# Mutating a minibinder against a tetratricopeptide repeat protein

The target was a tetratricopeptide repeat protein from Streptomyces goshikiensis.

Target sequence: MGLVTRWFVTWLWAAALLEGVLTDRLRVLGPEHPHTLATRLDVARWLTNAGEYGRATAELYALLPEQIDALGADHPSVEATRAALSRASTQNSAAPTPTDD

Starting minibinder sequence: SKEFEKILKGLEKQSPESIAAMEKILAKAKATDDPKEKEALGEAFLDVWEPILAALSTTYAKQPLENRMKIAPLVTDVKGVVIDFQQVMNDKS

Backbone model:
Amino acid sequence: MGLVTRWFVTWLWAAALLEGVLTDRLRVLGPEHPHTLATRLDVARWLTNAGEYGRATAELYALLPEQIDALGADHPSVEATRAALSRASTQNSAAPTPTDD
Amino acid sequence: SKEFEKILKGLEKQSPESIAAMEKILAKAKATDDPKEKEALGEAFLDVWEPILAALSTTYAKQPLENRMKIAPLVTDVKGVVIDFQQVMNDKS
Repeated sequence: MGLVTRWFVTWLWAAALLEGVLTDRLRVLGPEHPHTLATRLDVARWLTNAGEYGRATAELYALLPEQIDALGADHPSVEATRAALSRASTQNSAAPTPTDD
Repeated sequence: SKEFEKILKGLEKQSPESIAAMEKILAKAKATDDPKEKEALGEAFLDVWEPILAALSTTYAKQPLENRMKIAPLVTDVKGVVIDFQQVMNDKS
């Protein structure tokens, strides 16, 4: 199995697994639980790495105020979410780097 | 069940060992701009990541919700280093 195929297959498995964890945590812990909020950040970062910038940006915009309310504005997770949002939104508006890179 | 407890104990041992190995590879990936070294680090990362992903994924899929909630922290612990590695490799593309 080639290297590109290995990354693609592991990407599909990992995405499904992480989405499953989020679904279960939403169901059992609720949408405001710190573990649920952390999982949403993981999913959004995964989407950004996959090139799903619009979807990632939307998820992070929704997540940030919920984290601030639940954890406080100075919590390390809030800063991590701000960084993730900046990364995703920059990619979303700029599109991929020009072809000379 | 007794079978699940054995599987969970195995994952609880395997997960931190896999994370430690992946973190070493991540540190090297952050330190290099050499494309040949980055490709080799990607292969090394996959060699560690694929077995733990397969173990977590196949176990999670077979379990009722109560047991899945016990596996979930192991998934999120491993996923953190994987997400970081992907970000580093994407940022240096």

Every structure and every effect on binding described here was predicted by computer, and none was measured.

## 1. W49F and L53N

The first design combined W49F and L53N in the binder's helix 2, and the modelled interface improved. W49 had rested against the target's T10 and A14, while the smaller phenylalanine kept only T10. L53 had covered target T10, W13 and A14, whereas asparagine merely grazed W13 and L17.

Thinner packing does not readily explain a gain, and this design could not separate the two mutations. Both were carried forward into the baseline, the best design so far.

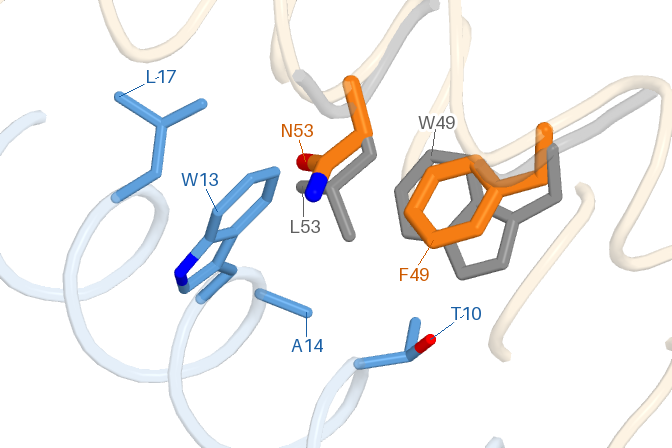
L53N and W49F beside target T10, W13, A14 and L17, with old side chains in gray, new ones in orange and target residues in blue. The close-ups each come from a single predicted structure, whose polar contacts are dashed; only those that persist from model to model count as bonds in the text.

## 2. D47T

D47T, also in helix 2, left predicted binding about the same. The aspartate had formed a salt bridge with the target's R6, which the neutral threonine hardly reached. That bridge seemed dispensable, perhaps because the binder's E50 paired with the same arginine. The baseline kept D47.

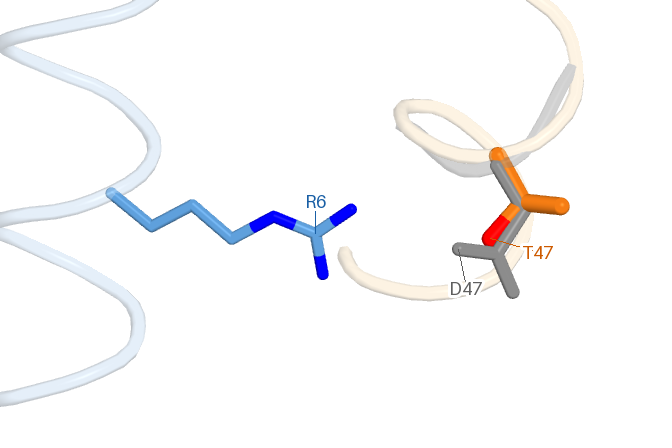
D47T next to the target's R6.

## 3. K79L

In helix 3, K79L brought a predicted gain. The baseline's lysine had touched target A14, and leucine lay against both A14 and L18. Elsewhere, the binder's F49 picked up target W7, while its N53 settled against target T10 and hydrogen-bonded to that residue's backbone.

Leucine probably suited this nonpolar patch because it could fill the space without the cost of burying a charge. K79L joined W49F and L53N in the baseline.

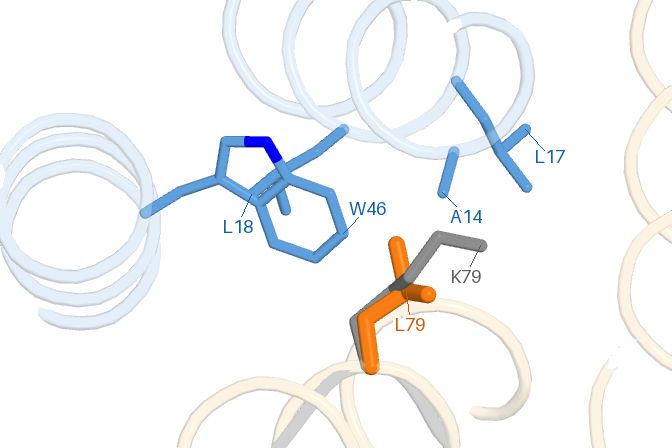
K79L among target residues A14, L17, L18 and W46.

## 4. L46A and I83A

With L46A in helix 2 and I83A in helix 3, the modelled interface deteriorated. The binder's L46 had spanned target R6, W7 and T10, but alanine reached only W7. At position 83, alanine preserved the backbone hydrogen bond to target N49 and gave up the packing against D42, R45 and W46.

Lost side-chain contact was a plausible cause, although the pair did not reveal which site mattered. Neither mutation was kept.

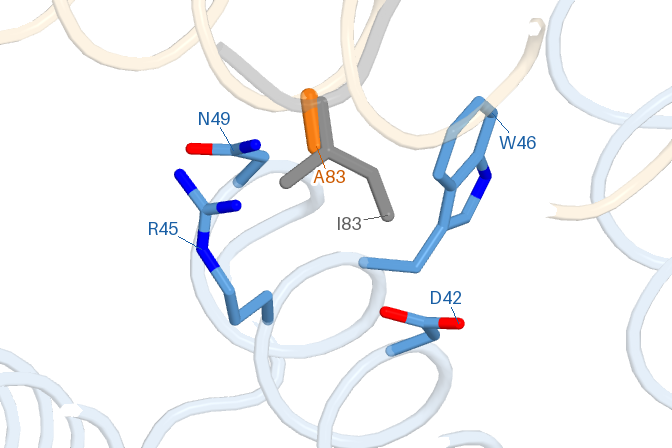
I83A with the target's D42, R45, W46 and N49.

## 5. G42D

The helix 2 mutation G42D had no clear predicted effect. Glycine had only skimmed the target's W7, whereas aspartate leaned on it and formed a hydrogen bond with it. The cost of partly removing water from a carboxylate may have offset the new bond. Glycine stayed.

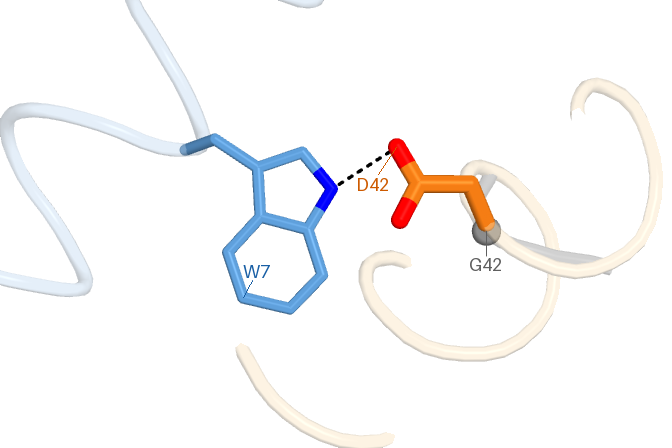
G42D alongside target W7.

## 6. L65W and I83K

Two helix 3 mutations, L65W and I83K, together produced a large predicted loss. L65 had contacted the target's D24 and V28, and tryptophan retained only V28. K83 still lay against target R45 and W46, but it lost D42 and put a positive charge close to R45. Over in helix 2, the binder's F49 let go of target W7, and its N53 lost target T10.

Charge repulsion, a poorly accommodated tryptophan or both could have been responsible. The design was discarded.

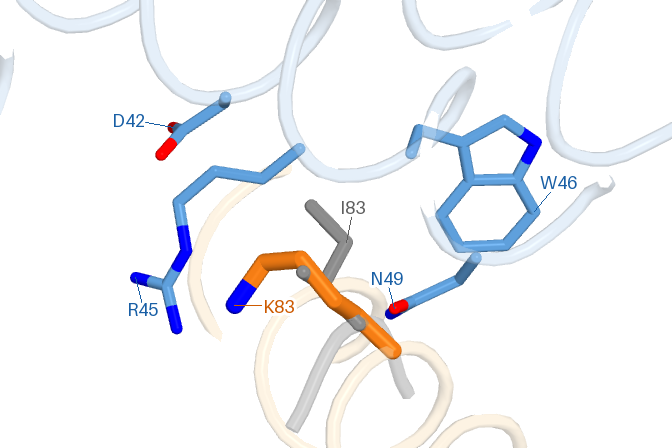
I83K near target D42, R45, W46 and N49.

## 7. T76I and D91E

Predicted binding held steady when T76I and D91E were made in helix 3. Isoleucine turned threonine's glancing contact with target V21 into real packing. Glutamate, despite carrying the same charge as D91, failed to keep the salt bridge to target R87, which instead hydrogen-bonded with the binder's Q87. These changes may have cancelled out or may each have been minor, and the baseline stood.

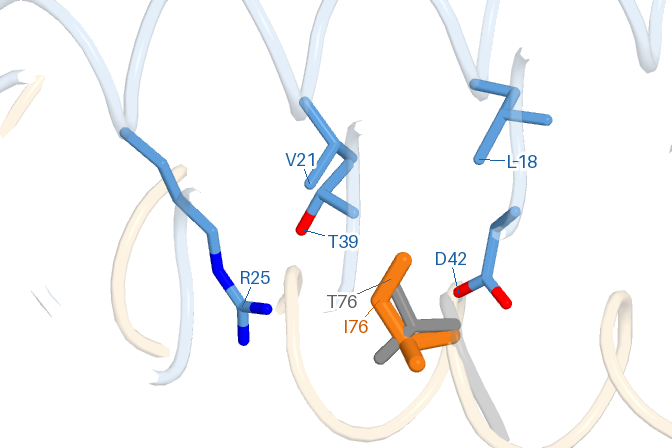
T76I with target residues L18, V21, R25, T39 and D42.

## 8. I83N

On its own, I83N in helix 3 was neutral in the prediction. Asparagine kept isoleucine's packing against target R45 and W46 and its backbone bond to N49. It also added hydrogen bonds to target N49 and to the backbone of D42 and W46.

This position therefore did not seem to require a hydrophobic residue, since an uncharged polar one of similar size did about as well. I83 remained in the baseline.

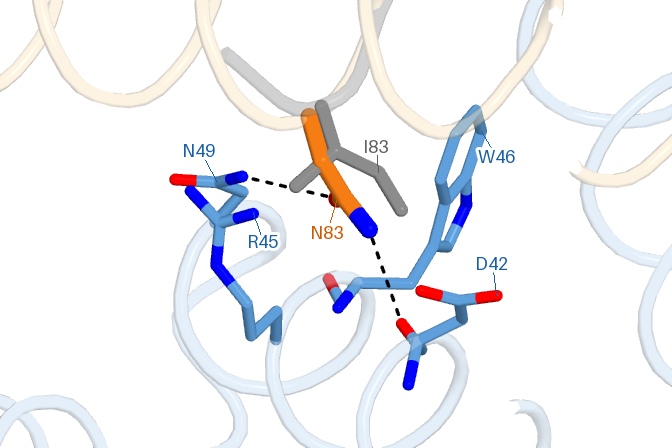
I83N beside the target's D42, R45, W46 and N49.

## 9. Q86N

Shortening a helix 3 side chain with Q86N made little difference to the modelled interface. Like glutamine, asparagine touched target N49, and it also met W11. Meanwhile, the binder's S57 lost contact with target W13. Either amide appeared acceptable here, and the mutation was not adopted.

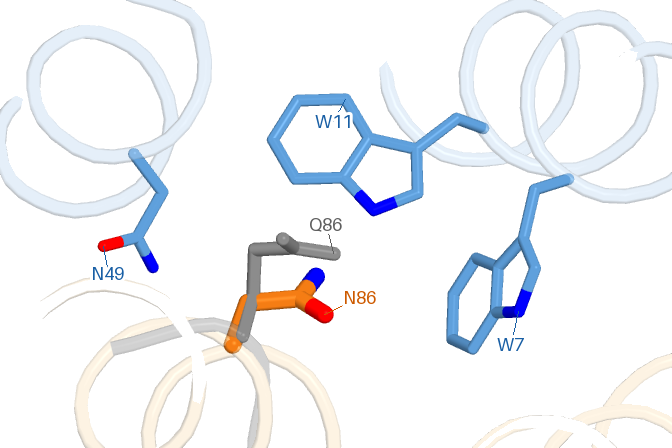
Q86N with target W7, W11 and N49.

## 10. E39A

E39A in helix 2 gave neither a predicted gain nor a loss. The glutamate had only brushed the target's L3, and alanine made no consistent contact, so there was probably little to lose at this edge of the site. The binder's Q86 picked up target W11 without evident benefit. The baseline was unchanged.

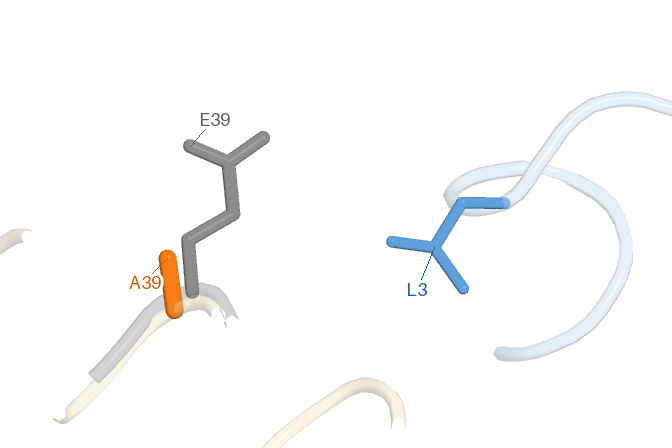
E39A and the target's L3.

## 11. T76Y and F85W

Enlarging two helix 3 residues through T76Y and F85W left predicted binding where it was. Tyrosine reached the target's A38 and D42, in a region that threonine had scarcely touched. Tryptophan sat against target W7, as phenylalanine had. There was apparently room for larger rings but no net reward for them, and neither was retained.

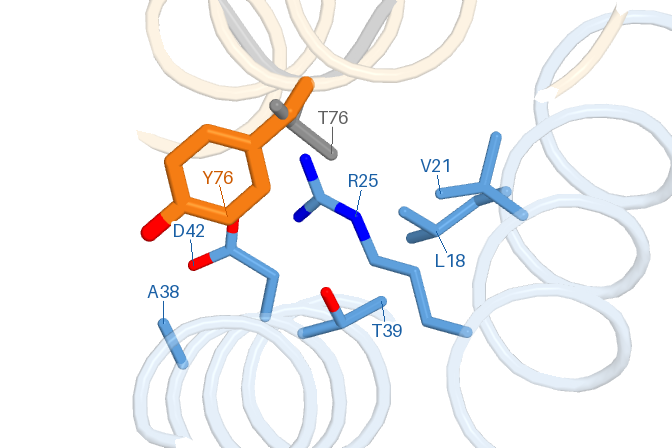
T76Y among target L18, V21, R25, A38, T39 and D42.

## 12. E43D and S57R

The predicted effect of E43D and S57R, both in helix 2, was negligible. Each new residue kept its predecessor's partner, with D43 on target L3 and R57 on target W13, while the binder's F49 slipped off target W7. Arginine can interact favorably with a tryptophan ring, but no advantage showed in this pairing. The baseline stayed as it was.

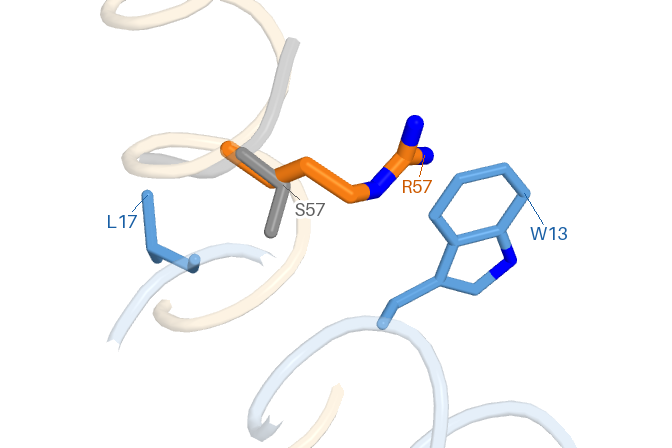
S57R near the target's W13 and L17.

## 13. L46G and D84N

Combining L46G in helix 2 with D84N in helix 3 caused no appreciable change in predicted binding. Glycine surrendered nearly all of leucine's contact with target R6, W7 and T10, and N84 replaced a salt bridge to target R45 with a hydrogen bond.

Neighboring binder residues may have compensated: E43 took over from E50 in pairing with target R6, and F49 shifted from target W7 to W11. This tolerance hinted that I83A, alone or in combination, had mattered in design 4. Neither new mutation was carried forward.

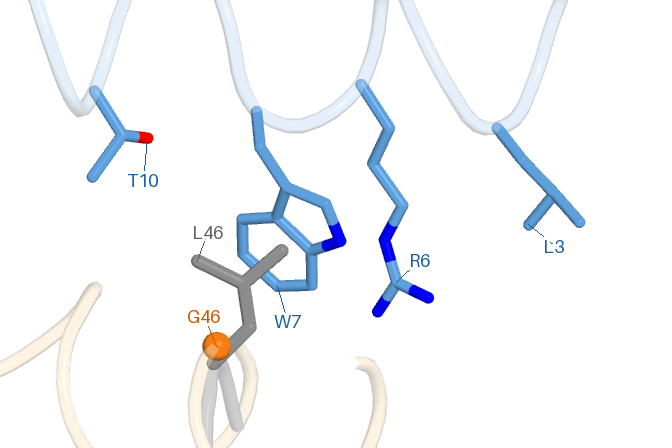
L46G with target residues L3, R6, W7 and T10.

## 14. F85Y

F85Y in helix 3 was predicted to bind about as well as the baseline. Tyrosine rested on the target's W7, just as phenylalanine and tryptophan had, and its hydroxyl found no partner on the target. The three aromatic residues looked interchangeable here, and F85 stayed.

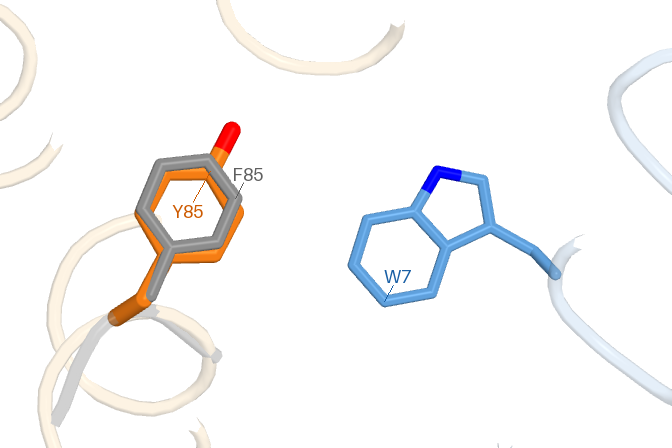
F85Y against target W7.

## 15. N53L

N53L restored the original helix 2 leucine, and the predicted effect was neutral. The hydrogen bond to target T10's backbone disappeared, while leucine kept the packing on T10 and A14 and added W13. The binder's E50 also gained a hydrogen bond to target T10.

This pointed toward W49F as the likelier source of the first gain, though the comparison was now made with L79 present. The baseline kept N53.

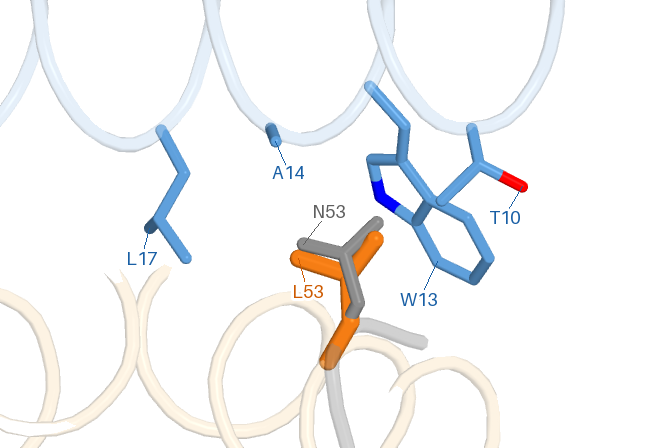
N53L beside the target's T10, W13, A14 and L17.

## 16. E39L and F49L

Placing two leucines in helix 2, E39L and F49L, neither improved nor weakened the modelled interface. L39 stayed at the fringe of target L3, like the glutamate before it. L49 held on to target T10 but lost phenylalanine's contacts with W7 and A14. An aromatic ring thus seemed unnecessary at binder position 49. The mutations were set aside.

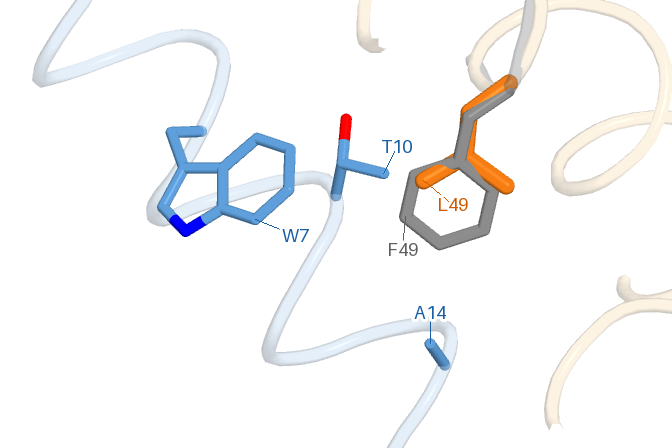
F49L with target W7, T10 and A14.

## 17. L46I and F85W

Pairing L46I in helix 2 with F85W in helix 3 left predicted binding essentially unchanged. Isoleucine reproduced leucine's contacts with the target's R6, W7 and T10, and tryptophan again took phenylalanine's place on W7. Similar chemistry against the same partners plausibly accounted for the result, and the baseline held.

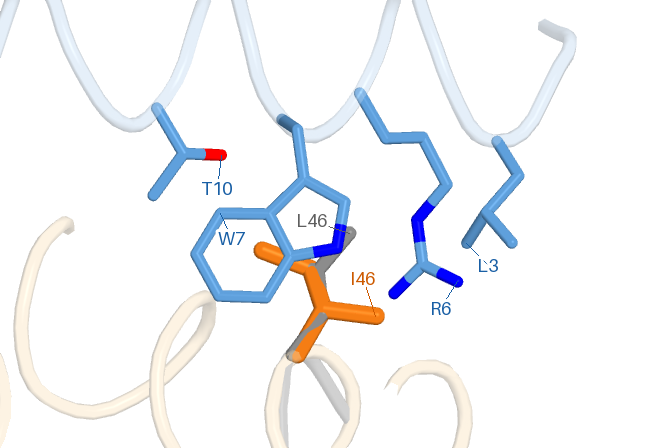
L46I next to target L3, R6, W7 and T10.

## 18. F49W and R68F

F49W in helix 2 and R68F in helix 3 were together predicted to diminish binding sharply. The binder could no longer be placed reliably on the target, so its new contacts could not be interpreted. In the baseline, F49 had touched target W7, T10 and A14, and R68 had formed a salt bridge with target D24 despite lying near the positive R27.

The starting design had accommodated W49, so losing the arginine may have contributed, but R68F was never tested alone. Both mutations were dropped.

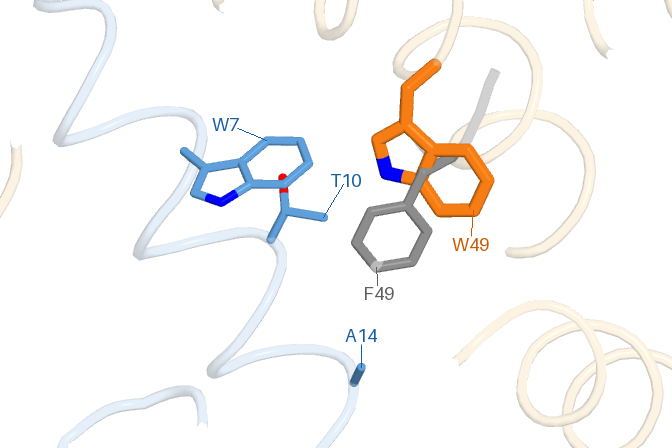
F49W with the target's W7, T10 and A14.

## 19. L46Y and T58M

The helix 2 mutations L46Y and T58M yielded no clear predicted gain or loss. Tyrosine lost leucine's contact with target R6, kept W7 and T10, and hydrogen-bonded to T10. Methionine gave up threonine's contact with target W13. The binder's F45 and F49 both left target W7, while its E43 paired with target R6. This region again seemed able to trade contacts at little cost, and neither mutation was kept.

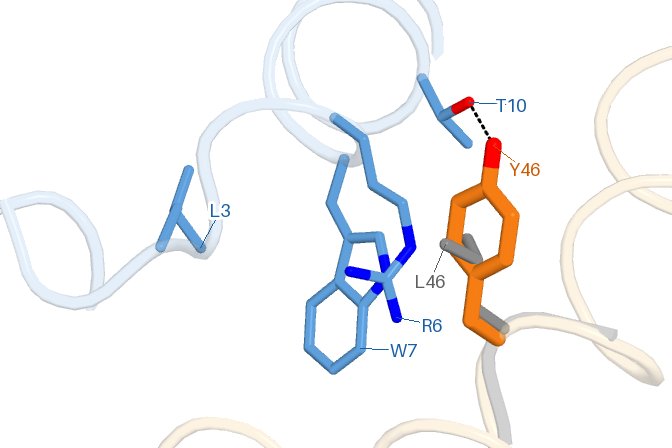
L46Y among target residues L3, R6, W7 and T10.

## What the predictions favor

The best design overall was design 3, carrying W49F, L53N and K79L. It showed a large predicted gain over the start, and its interface was modelled with confidence.

Final sequence: SKEFEKILKGLEKQSPESIAAMEKILAKAKATDDPKEKEALGEAFLDVFEPINAALSTTYAKQPLENRMKIAPLVTDVLGVVIDFQQVMNDKS

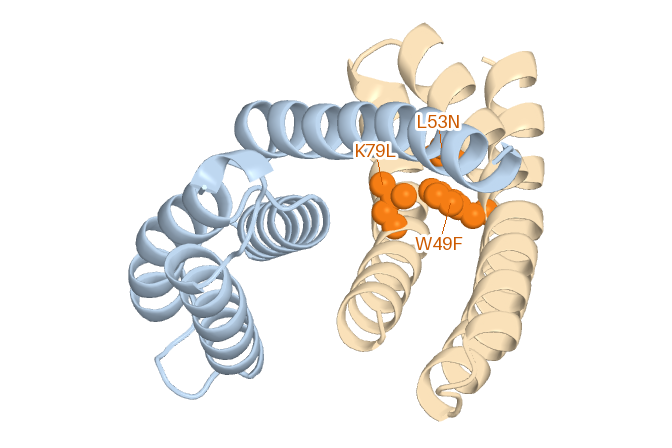
The whole final complex, with the target in pale blue, the binder in pale orange and the side chains that differ from the start as orange spheres.

Against this target, the predictions favor a binder that lays two helices across a largely nonpolar surface and meets the surrounding charges with complementary ones. The clearest preference is for leucine over lysine at binder position 79, facing target A14 and L18. At binder position 49, near target T10, phenylalanine or leucine appears preferable to tryptophan, although that position was only ever mutated alongside another. Position 53 accepts asparagine or leucine, position 83 accepts isoleucine or asparagine against target R45 and W46, and position 85 accepts phenylalanine, tyrosine or tryptophan against target W7.

The binder's Y60, M69, A72 and V75 covered the target's stretch from L17 to L29, but were never varied. Binder positions 39, 46 and 76 tolerated quite different side chains, and the salt bridges from D47, D84 and D91 could each be lost in designs with no clear predicted penalty.

The combinations to avoid are alanines at both binder positions 46 and 83, tryptophan at 65 with lysine at 83, and tryptophan at 49 with phenylalanine at 68. Because these came in pairs, the cautious reading is that the predictions favor keeping leucine at 65, arginine at 68 opposite target D24, and a medium-sized, uncharged side chain at 83 beside target R45.